# Fitting an antibody to the helices of a sigma factor

The target was an RNA polymerase sigma factor from Pseudomonadota, one of the proteins that direct bacterial RNA polymerase to promoters. The site was largely helical, a mix of hydrophobic and charged side chains.

Target sequence: MHQANASAPAEDPSELIARVCRRDLRAFECLYRDYHPRLTRFLTSMIRRPQLVEEVLNDTMLVVWNQPERYNGASKLSTWIFAIAYRKALMALQRQDDPVDDGRAESRASAEAGPEDELGQRQVRKILLKAIGELSPDHRTVVDLTYFHEIGYREIAEIMDCPVDTVKTRMFHARRHLRRRLAGGLADWL

The binder was an antibody Fv, made of heavy-chain (HC) and light-chain (LC) variable domains.

Starting design: VH: EVQLVQSGAEVKKPGSSVKVSCKASGGAFILSRISWVRQAPGQGLEWMGAITILSGITNYAQKFQGRVTITADESTSTAYMELSSLRSEDTAVYYCARQEVFPLDLDYWGQGTLVTVSS VL: NFMLTQPHSVSESPGKTVTISCTRSSGDNIDNFVQWYQQRPGSAPTTVIYEGDERPSGVPDRFSGSIDSSSNSASLTISGLKTEDEADYYCQSVGDSGLIMIFGGGTKLTVL

Co-folded model of the target and the binder:
Amino acid sequence: MHQANASAPAEDPSELIARVCRRDLRAFECLYRDYHPRLTRFLTSMIRRPQLVEEVLNDTMLVVWNQPERYNGASKLSTWIFAIAYRKALMALQRQDDPVDDGRAESRASAEAGPEDELGQRQVRKILLKAIGELSPDHRTVVDLTYFHEIGYREIAEIMDCPVDTVKTRMFHARRHLRRRLAGGLADWL
Amino acid sequence: EVQLVQSGAEVKKPGSSVKVSCKASGGAFILSRISWVRQAPGQGLEWMGAITILSGITNYAQKFQGRVTITADESTSTAYMELSSLRSEDTAVYYCARQEVFPLDLDYWGQGTLVTVSS
Amino acid sequence: NFMLTQPHSVSESPGKTVTISCTRSSGDNIDNFVQWYQQRPGSAPTTVIYEGDERPSGVPDRFSGSIDSSSNSASLTISGLKTEDEADYYCQSVGDSGLIMIFGGGTKLTVL
């Protein structure tokens, strides 16, 4: 099931960002479509309210549209975009420390699993995602970027604006927590 | 209780390809990351690459990039490693080994598959 | 990426203590993500230490691991050495990408 990156005539991210610098709306549309599911997954690991996830995602992509020349090529485009998203998520979470009940909880229906999906596999995935959700934000972010986004420790350090050793320490503690949590068996979670 | 059973030994000619299978049982395959590690005669362990079953994401050692393909089939709980453009230096025992996605060690190993490349 | 350097061989008498080093060659400092594997002839490796100093269930407490940041190294220590400890020992860590595994060259332990 390795379909994350096609070698066919797919839109090259480096070419797309250069076209966005030239104000090409179609190039931006391609980037937005490529990054929307990736950023949704990442931001959901940080932000529990789906409406806020969408706001931060759109604010992130607005920066990409308005300031594409800020990407200087020193890092991967994905690292730059994820760094923007991470910082905006942190700002959004700081505002959330003052509780505001807006009553607009939107039930974002995820794509339903197909007919061939097995009940056991869906339950295991739910339990794993719940265990990840119990981690501190910093530990959860490192786990998510490493295992679900193919992002290495140096790039994570750049995204999170911390030393590489901090990323490694966070991963170490996150993995120990998850191991202990999952060792209790799946039934203990339900 | 977790068990990894690999396909049998193979003899190959230079320039051909080999595909080794690794069937997992006794655990939640979806929670696994399956690594492939080889060991040439009298030599040390060499990591080739891995696949994380939940995400389908693969990672390859630079030395094998372009020659190795790692895949998995959830319905049969089986991972595969294919190595192409074989050379005599590829003669080795090939192991699959498991880690759960978040525990950190390769906690279960297959029995190994001897691949001999000779003309 | 970096290399993990181990001594090629070590030997010691039964009942004594041996320490096997694993030194990271360059890049970031060595961290707690270090595993140690024991491999007997004709067998697949088995884990004796993970995450720098943790023992899997069933591994005797005479096996211990440590990290020394000042020498940029990890160590496996086996006290009360027994003849069944004679094996090859490998350290393993991750590359800078976080998803690439790197093995040390291995150390042959001989128990005299």

Numbering runs sequentially along each chain, and residues without an HC or LC label belong to the target. All structures and binding outcomes here were computed, not measured. Each trial modified the best design so far, the incumbent, and was judged against it.

## The heavy-chain loops around Tyr147 and Phe148

With HC p.Ser55Thr, HC p.Val101Ile and HC p.Asp105Tyr installed, the first trial gave a predicted binder about equal to the start. HC Ser55 had grazed Tyr147 and Phe148, whereas threonine grazed only Tyr147. HC 101 shifted its packing from Tyr147 to Leu128, and HC 105 lost its salt bridge to Arg179. These effects may have been small or may have cancelled, and none of the mutations was kept.

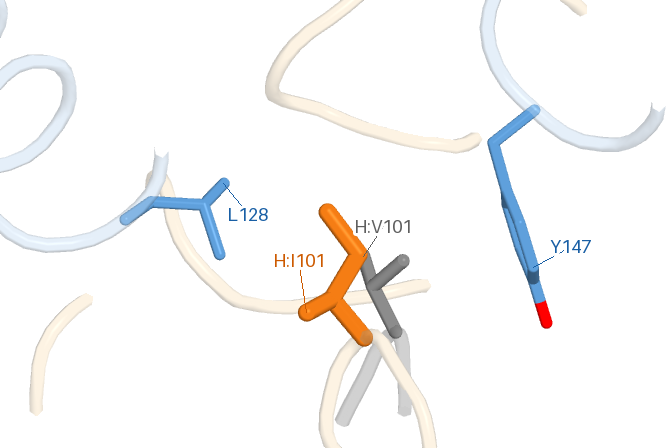
HC p.Val101Ile beside Leu128 and Tyr147, with the old side chain in gray, the new one in orange and target residues in blue. The close-ups each come from a single predicted structure, whose polar contacts are dashed; the discussion ignores those that don't recur across predictions.

After HC p.Ser55Tyr, the binder was predicted to hold the target more loosely than the incumbent did. Serine had rested lightly against Tyr147 and Phe148, but the tyrosine variant could not be placed reliably and was dropped. Crowding by the large ring is plausible, though no contacts confirm it.

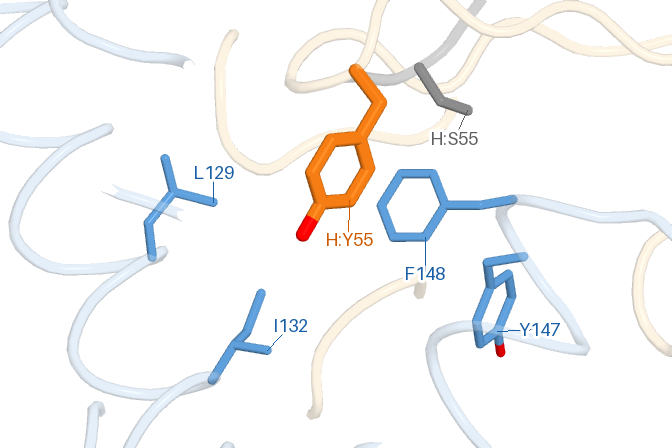
HC p.Ser55Tyr with target residues Leu129, Ile132, Tyr147 and Phe148.

In the model, HC p.Thr58Gln left the binder about as sticky as before. Both side chains merely brushed Glu150 from CDR-H2, so glutamine's longer reach apparently offered little. Threonine stayed.

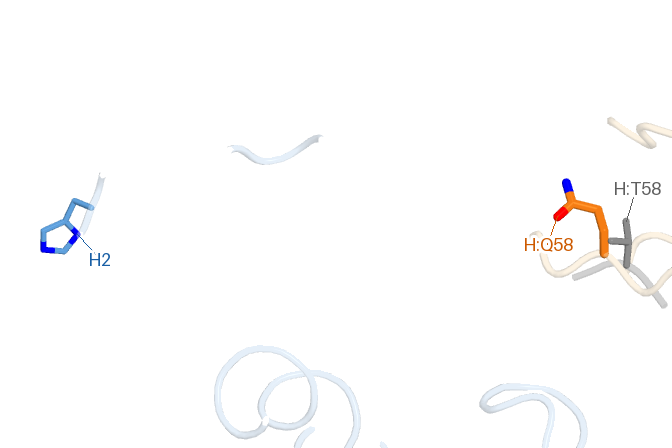
HC p.Thr58Gln shown with target residue His2.

HC p.Leu54Asp was predicted to be roughly neutral for binding and was not adopted. This CDR-H2 leucine had packed against Arg125, Leu128 and Phe148. Aspartate kept only Arg125 but formed a salt bridge with it, while LC Leu99 gained contact with Glu150. The charge pairing may have paid for the lost hydrophobic packing.

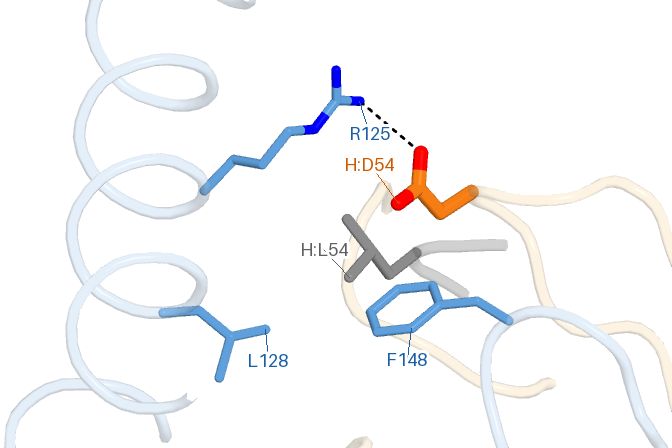
HC p.Leu54Asp among target residues Arg125, Leu128 and Phe148.

Modeled alone, the HC p.Val101Ile variant looked neither better nor worse than the incumbent. Valine, in CDR-H3, had leaned on Tyr147, whereas isoleucine hydrogen-bonded to that residue through its backbone. The extra carbon brought no evident benefit, and valine remained.

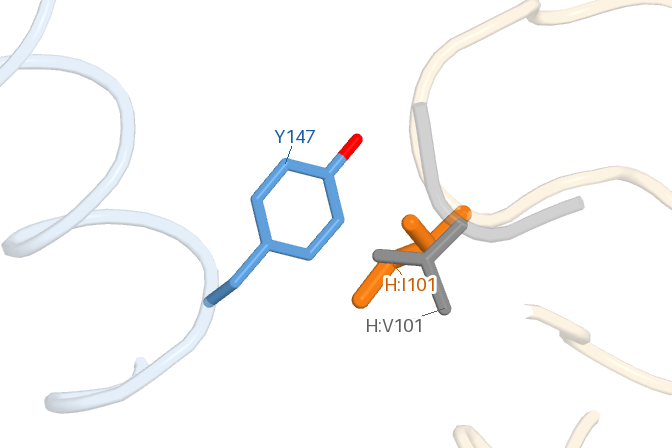
HC p.Val101Ile next to target residue Tyr147.

When introduced into the binder, HC p.Leu54Arg impaired predicted binding. No dependable structure emerged to show what replaced leucine's contacts with Arg125, Leu128 and Phe148. Since aspartate had been tolerated here, repulsion between the new positive charge and Arg125 is a reasonable guess. The starting design remained the incumbent.

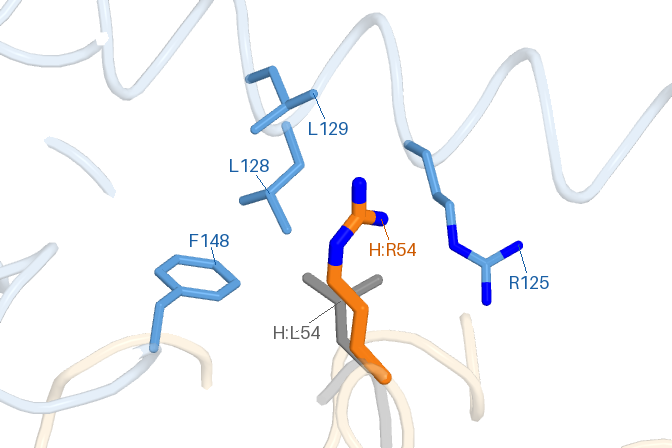
HC p.Leu54Arg laid onto the earlier design's pose, with target residues Arg125, Leu128, Leu129 and Phe148.

With HC p.Thr58Pro in place, the antibody was expected to be an equivalent binder, and the mutation was set aside. Threonine's faint touch on Glu150 disappeared, while LC Leu99 settled against that glutamate. Together with the glutamine result, this suggested that HC 58 contributed little.

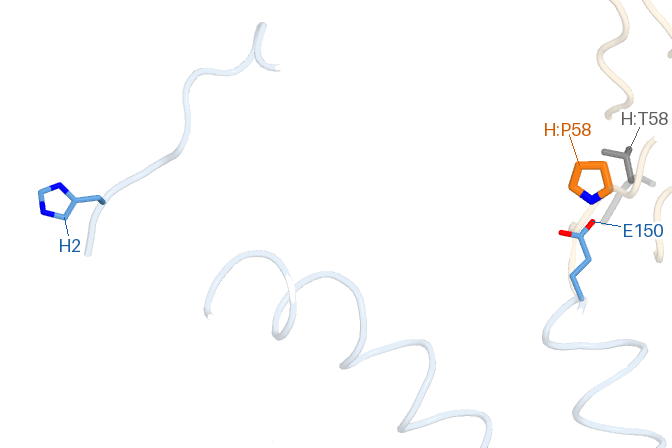
HC p.Thr58Pro with target residues His2 and Glu150.

## CDR-H3 and Arg179

After HC p.Asp105Glu, the modeled grip was about as tight as the incumbent's. Aspartate's salt bridge to Arg179 vanished and glutamate found no lasting partner, although HC Leu31 picked up Leu186. The bridge had now been lost twice without a clear penalty, so it seemed dispensable. The incumbent was unchanged.

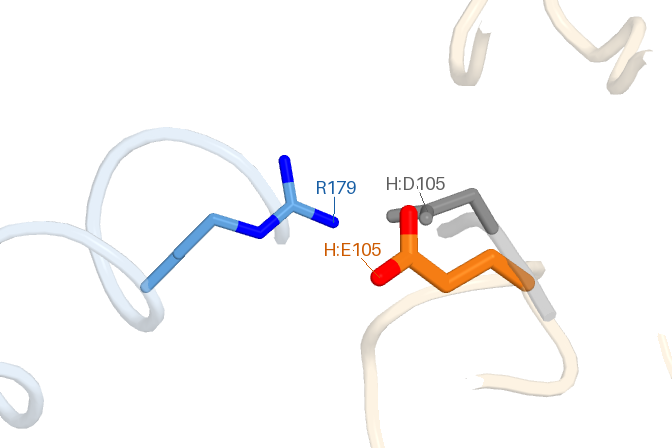
HC p.Asp105Glu and target residue Arg179.

HC p.Pro103Ala rendered the binder far stickier in the prediction, and this variant became the incumbent. Proline had only skimmed Arg179, whereas alanine packed against it, and neighboring HC Phe102 gained contact with Leu182. Proline's ring restricts the backbone, so removing it may have let CDR-H3 seat its phenylalanine better among the target's hydrophobic side chains.

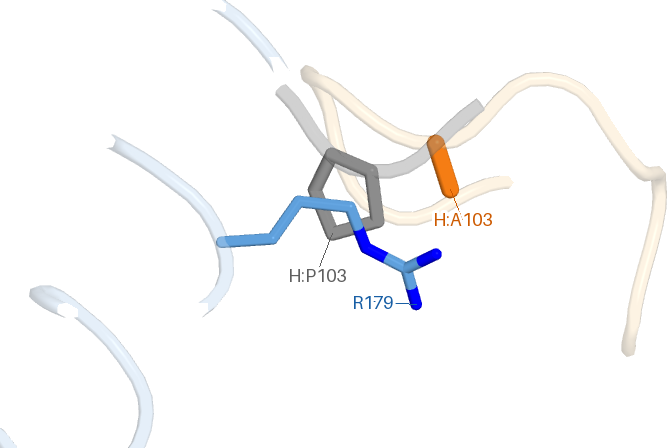
HC p.Pro103Ala beside target residue Arg179.

## From Arg125 across to Tyr153

Together, HC p.Ile30Trp, HC p.Val101Asn and LC p.Asp96Met were predicted to be strongly detrimental to binding. In the incumbent, HC Ile30 lay against Val124 and Arg125, HC Val101 met Tyr147 through packing and a backbone hydrogen bond, and LC Asp96 bonded backbone to backbone with Tyr153. The variant's placement was too uncertain to reveal new contacts. Excess bulk at HC 30 or polarity at HC 101 could have hurt, but no single mutation could be blamed. All three were discarded.

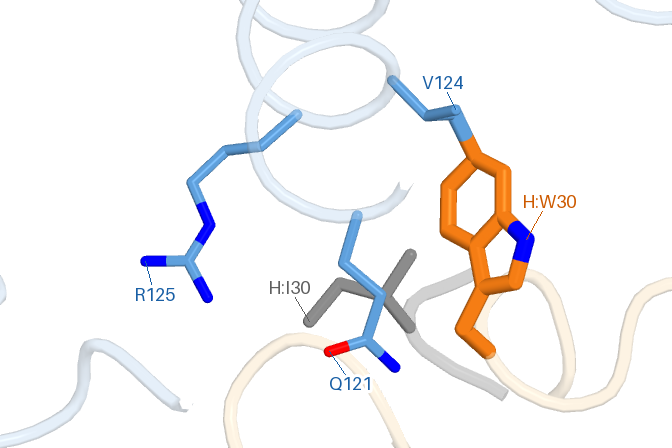
HC p.Ile30Trp with target residues Gln121, Val124 and Arg125.

The HC p.Leu54Phe variant looked like a better binder in the model and replaced the incumbent. Phenylalanine preserved leucine's packing against Leu128 and Phe148, reached Tyr147 as well, and engaged Arg125 through a backbone hydrogen bond instead of packing. A broad, uncharged ring probably covered this partly aromatic patch better than leucine, aspartate or arginine could.

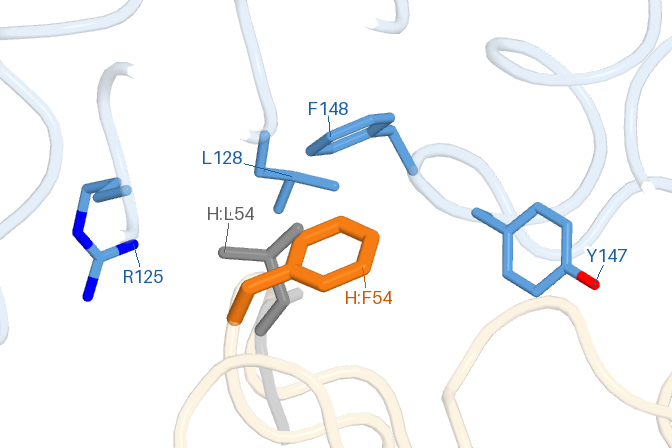
HC p.Leu54Phe among target residues Arg125, Leu128, Tyr147 and Phe148.

## Both chains around Arg175 and Arg176

Introduced together, HC p.Ser55Lys, HC p.Phe102Ile and LC p.Gly98Asn severely impaired predicted binding and were rejected. HC Phe102 had touched Leu128, Tyr147, Arg175, Leu178 and Leu182, but isoleucine retained only Arg175 and Leu178. HC Lys55 still lay against Phe148, yet lost serine's hydrogen bond to the Tyr147 backbone and brought its positive charge near Arg41. LC Asn98 hydrogen-bonded to Tyr153, where glycine had just brushed Tyr153 and Arg175.

Elsewhere, LC Asp28 lost its salt bridge to Lys168, LC Phe33 left Phe172, LC Glu51 switched from Arg179 to Arg175, and LC Leu99 gained Glu150. Lost aromatic packing and charge repulsion were plausible causes of the decline, though neither was isolated.

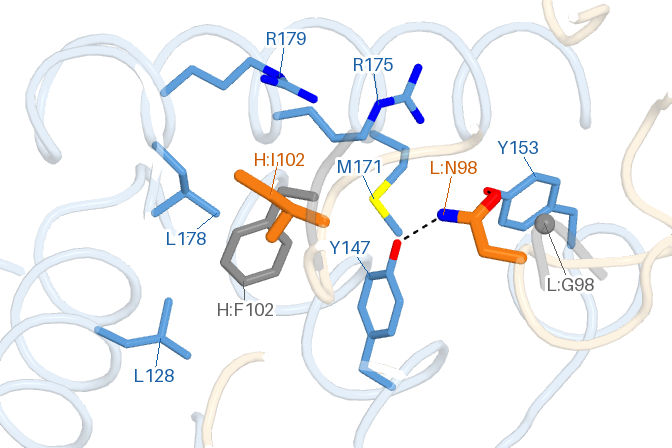
HC p.Phe102Ile and LC p.Gly98Asn with target residues including Leu128, Tyr147, Tyr153, Arg175 and Leu178.

With HC p.Ser55Thr, LC p.Phe33Glu and LC p.Gly98Ile installed, the antibody was predicted to be a superior binder, and all three were carried forward. HC Thr55 kept the Phe148 contact but gave up the hydrogen bond to Tyr147. In CDR-L1, LC 33 traded packing against Phe172 for packing and a hydrogen bond with Tyr153. In CDR-L3, LC Ile98 rested on Arg175, which glycine had scarcely reached.

Arg175 also gained a backbone hydrogen bond from HC Phe102 and a salt bridge with LC Glu51. Arginine offers both a hydrocarbon stem and a charged tip, so this mix of partners may have suited it. The credit, however, belonged to the three mutations as a group.

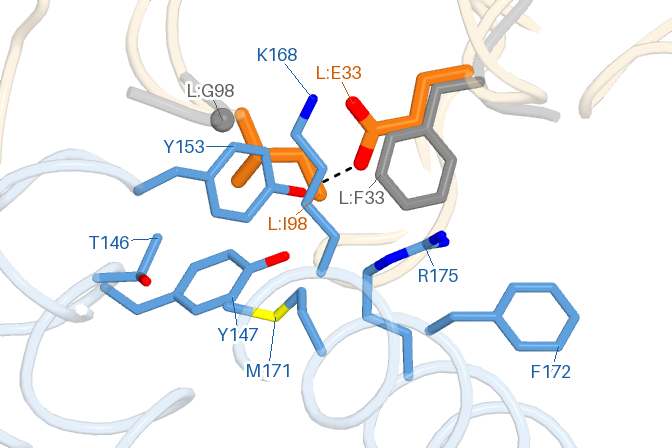
LC p.Gly98Ile and LC p.Phe33Glu with target residues including Tyr153, Phe172 and Arg175.

After LC p.Glu54Gln, the binder was expected to hold on about as tightly as the incumbent. This CDR-L2 glutamate had formed a salt bridge with Arg176 in the starting design but by now made only glancing contact. Glutamine made no stable contact, so there was apparently little to lose. The mutation was not kept.

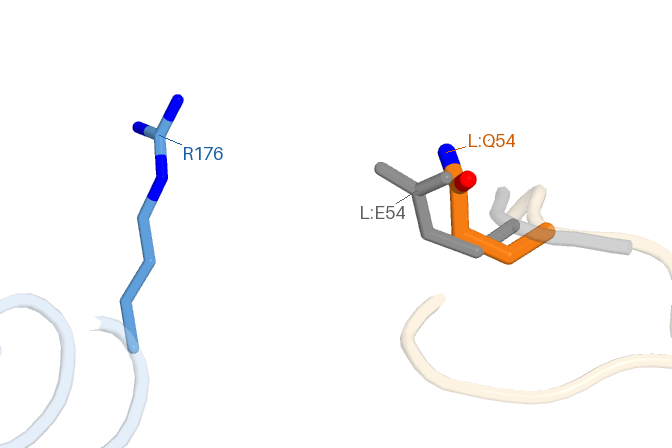
LC p.Glu54Gln and target residue Arg176.

## The whole interface

The best design carried HC p.Leu54Phe, HC p.Ser55Thr, HC p.Pro103Ala, LC p.Phe33Glu and LC p.Gly98Ile. Its predicted binding was far better than the start's, and its interface was modeled with confidence.

Final design: VH: EVQLVQSGAEVKKPGSSVKVSCKASGGAFILSRISWVRQAPGQGLEWMGAITIFTGITNYAQKFQGRVTITADESTSTAYMELSSLRSEDTAVYYCARQEVFALDLDYWGQGTLVTVSS VL: NFMLTQPHSVSESPGKTVTISCTRSSGDNIDNEVQWYQQRPGSAPTTVIYEGDERPSGVPDRFSGSIDSSSNSASLTISGLKTEDEADYYCQSVGDSILIMIFGGGTKLTVL

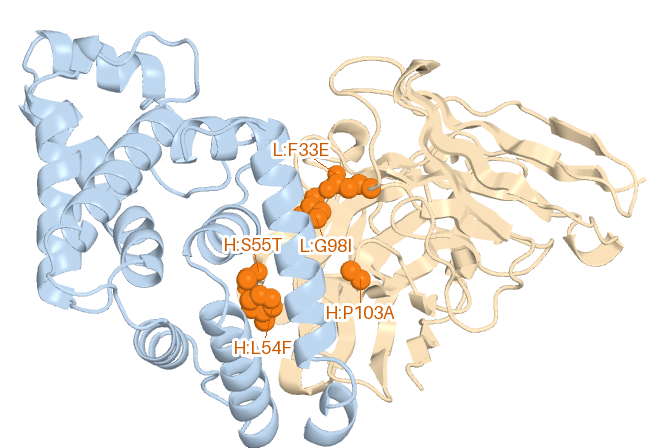
The final complex, with the target in pale blue, the binder in pale orange and side chains that differ from the start as orange spheres.

The predictions favored a hydrophobic center with aromatic rings at HC 54, against Leu128 and Phe148, and at HC 102, among Leu128, Ile132, Tyr147, Leu178 and Leu182. Aliphatic residues surrounded them, including HC Ile30, HC Leu31, HC Val101 and LC Leu99. The clearest single preference was alanine over proline at HC 103, while HC 55 accepted a small serine or threonine.

Around that center, the favored design paired acidic residues with basic ones: HC Glu74 with Arg125, HC Glu100 with Arg179, LC Asp31 with Lys168 and LC Glu51 with Arg175. A hydrogen-bonding glutamate at LC 33 and a hydrophobic isoleucine at LC 98 were favored in combination with HC Thr55. The substitutions tried at HC 58, HC 105 and LC 54 mattered little.

The predictions argued against arginine at HC 54 and tyrosine at HC 55. Less certainly, because the evidence came from combined mutations, they discouraged lysine at HC 55, removing the ring at HC 102, and the trio of HC Trp30, HC Asn101 and LC Met96.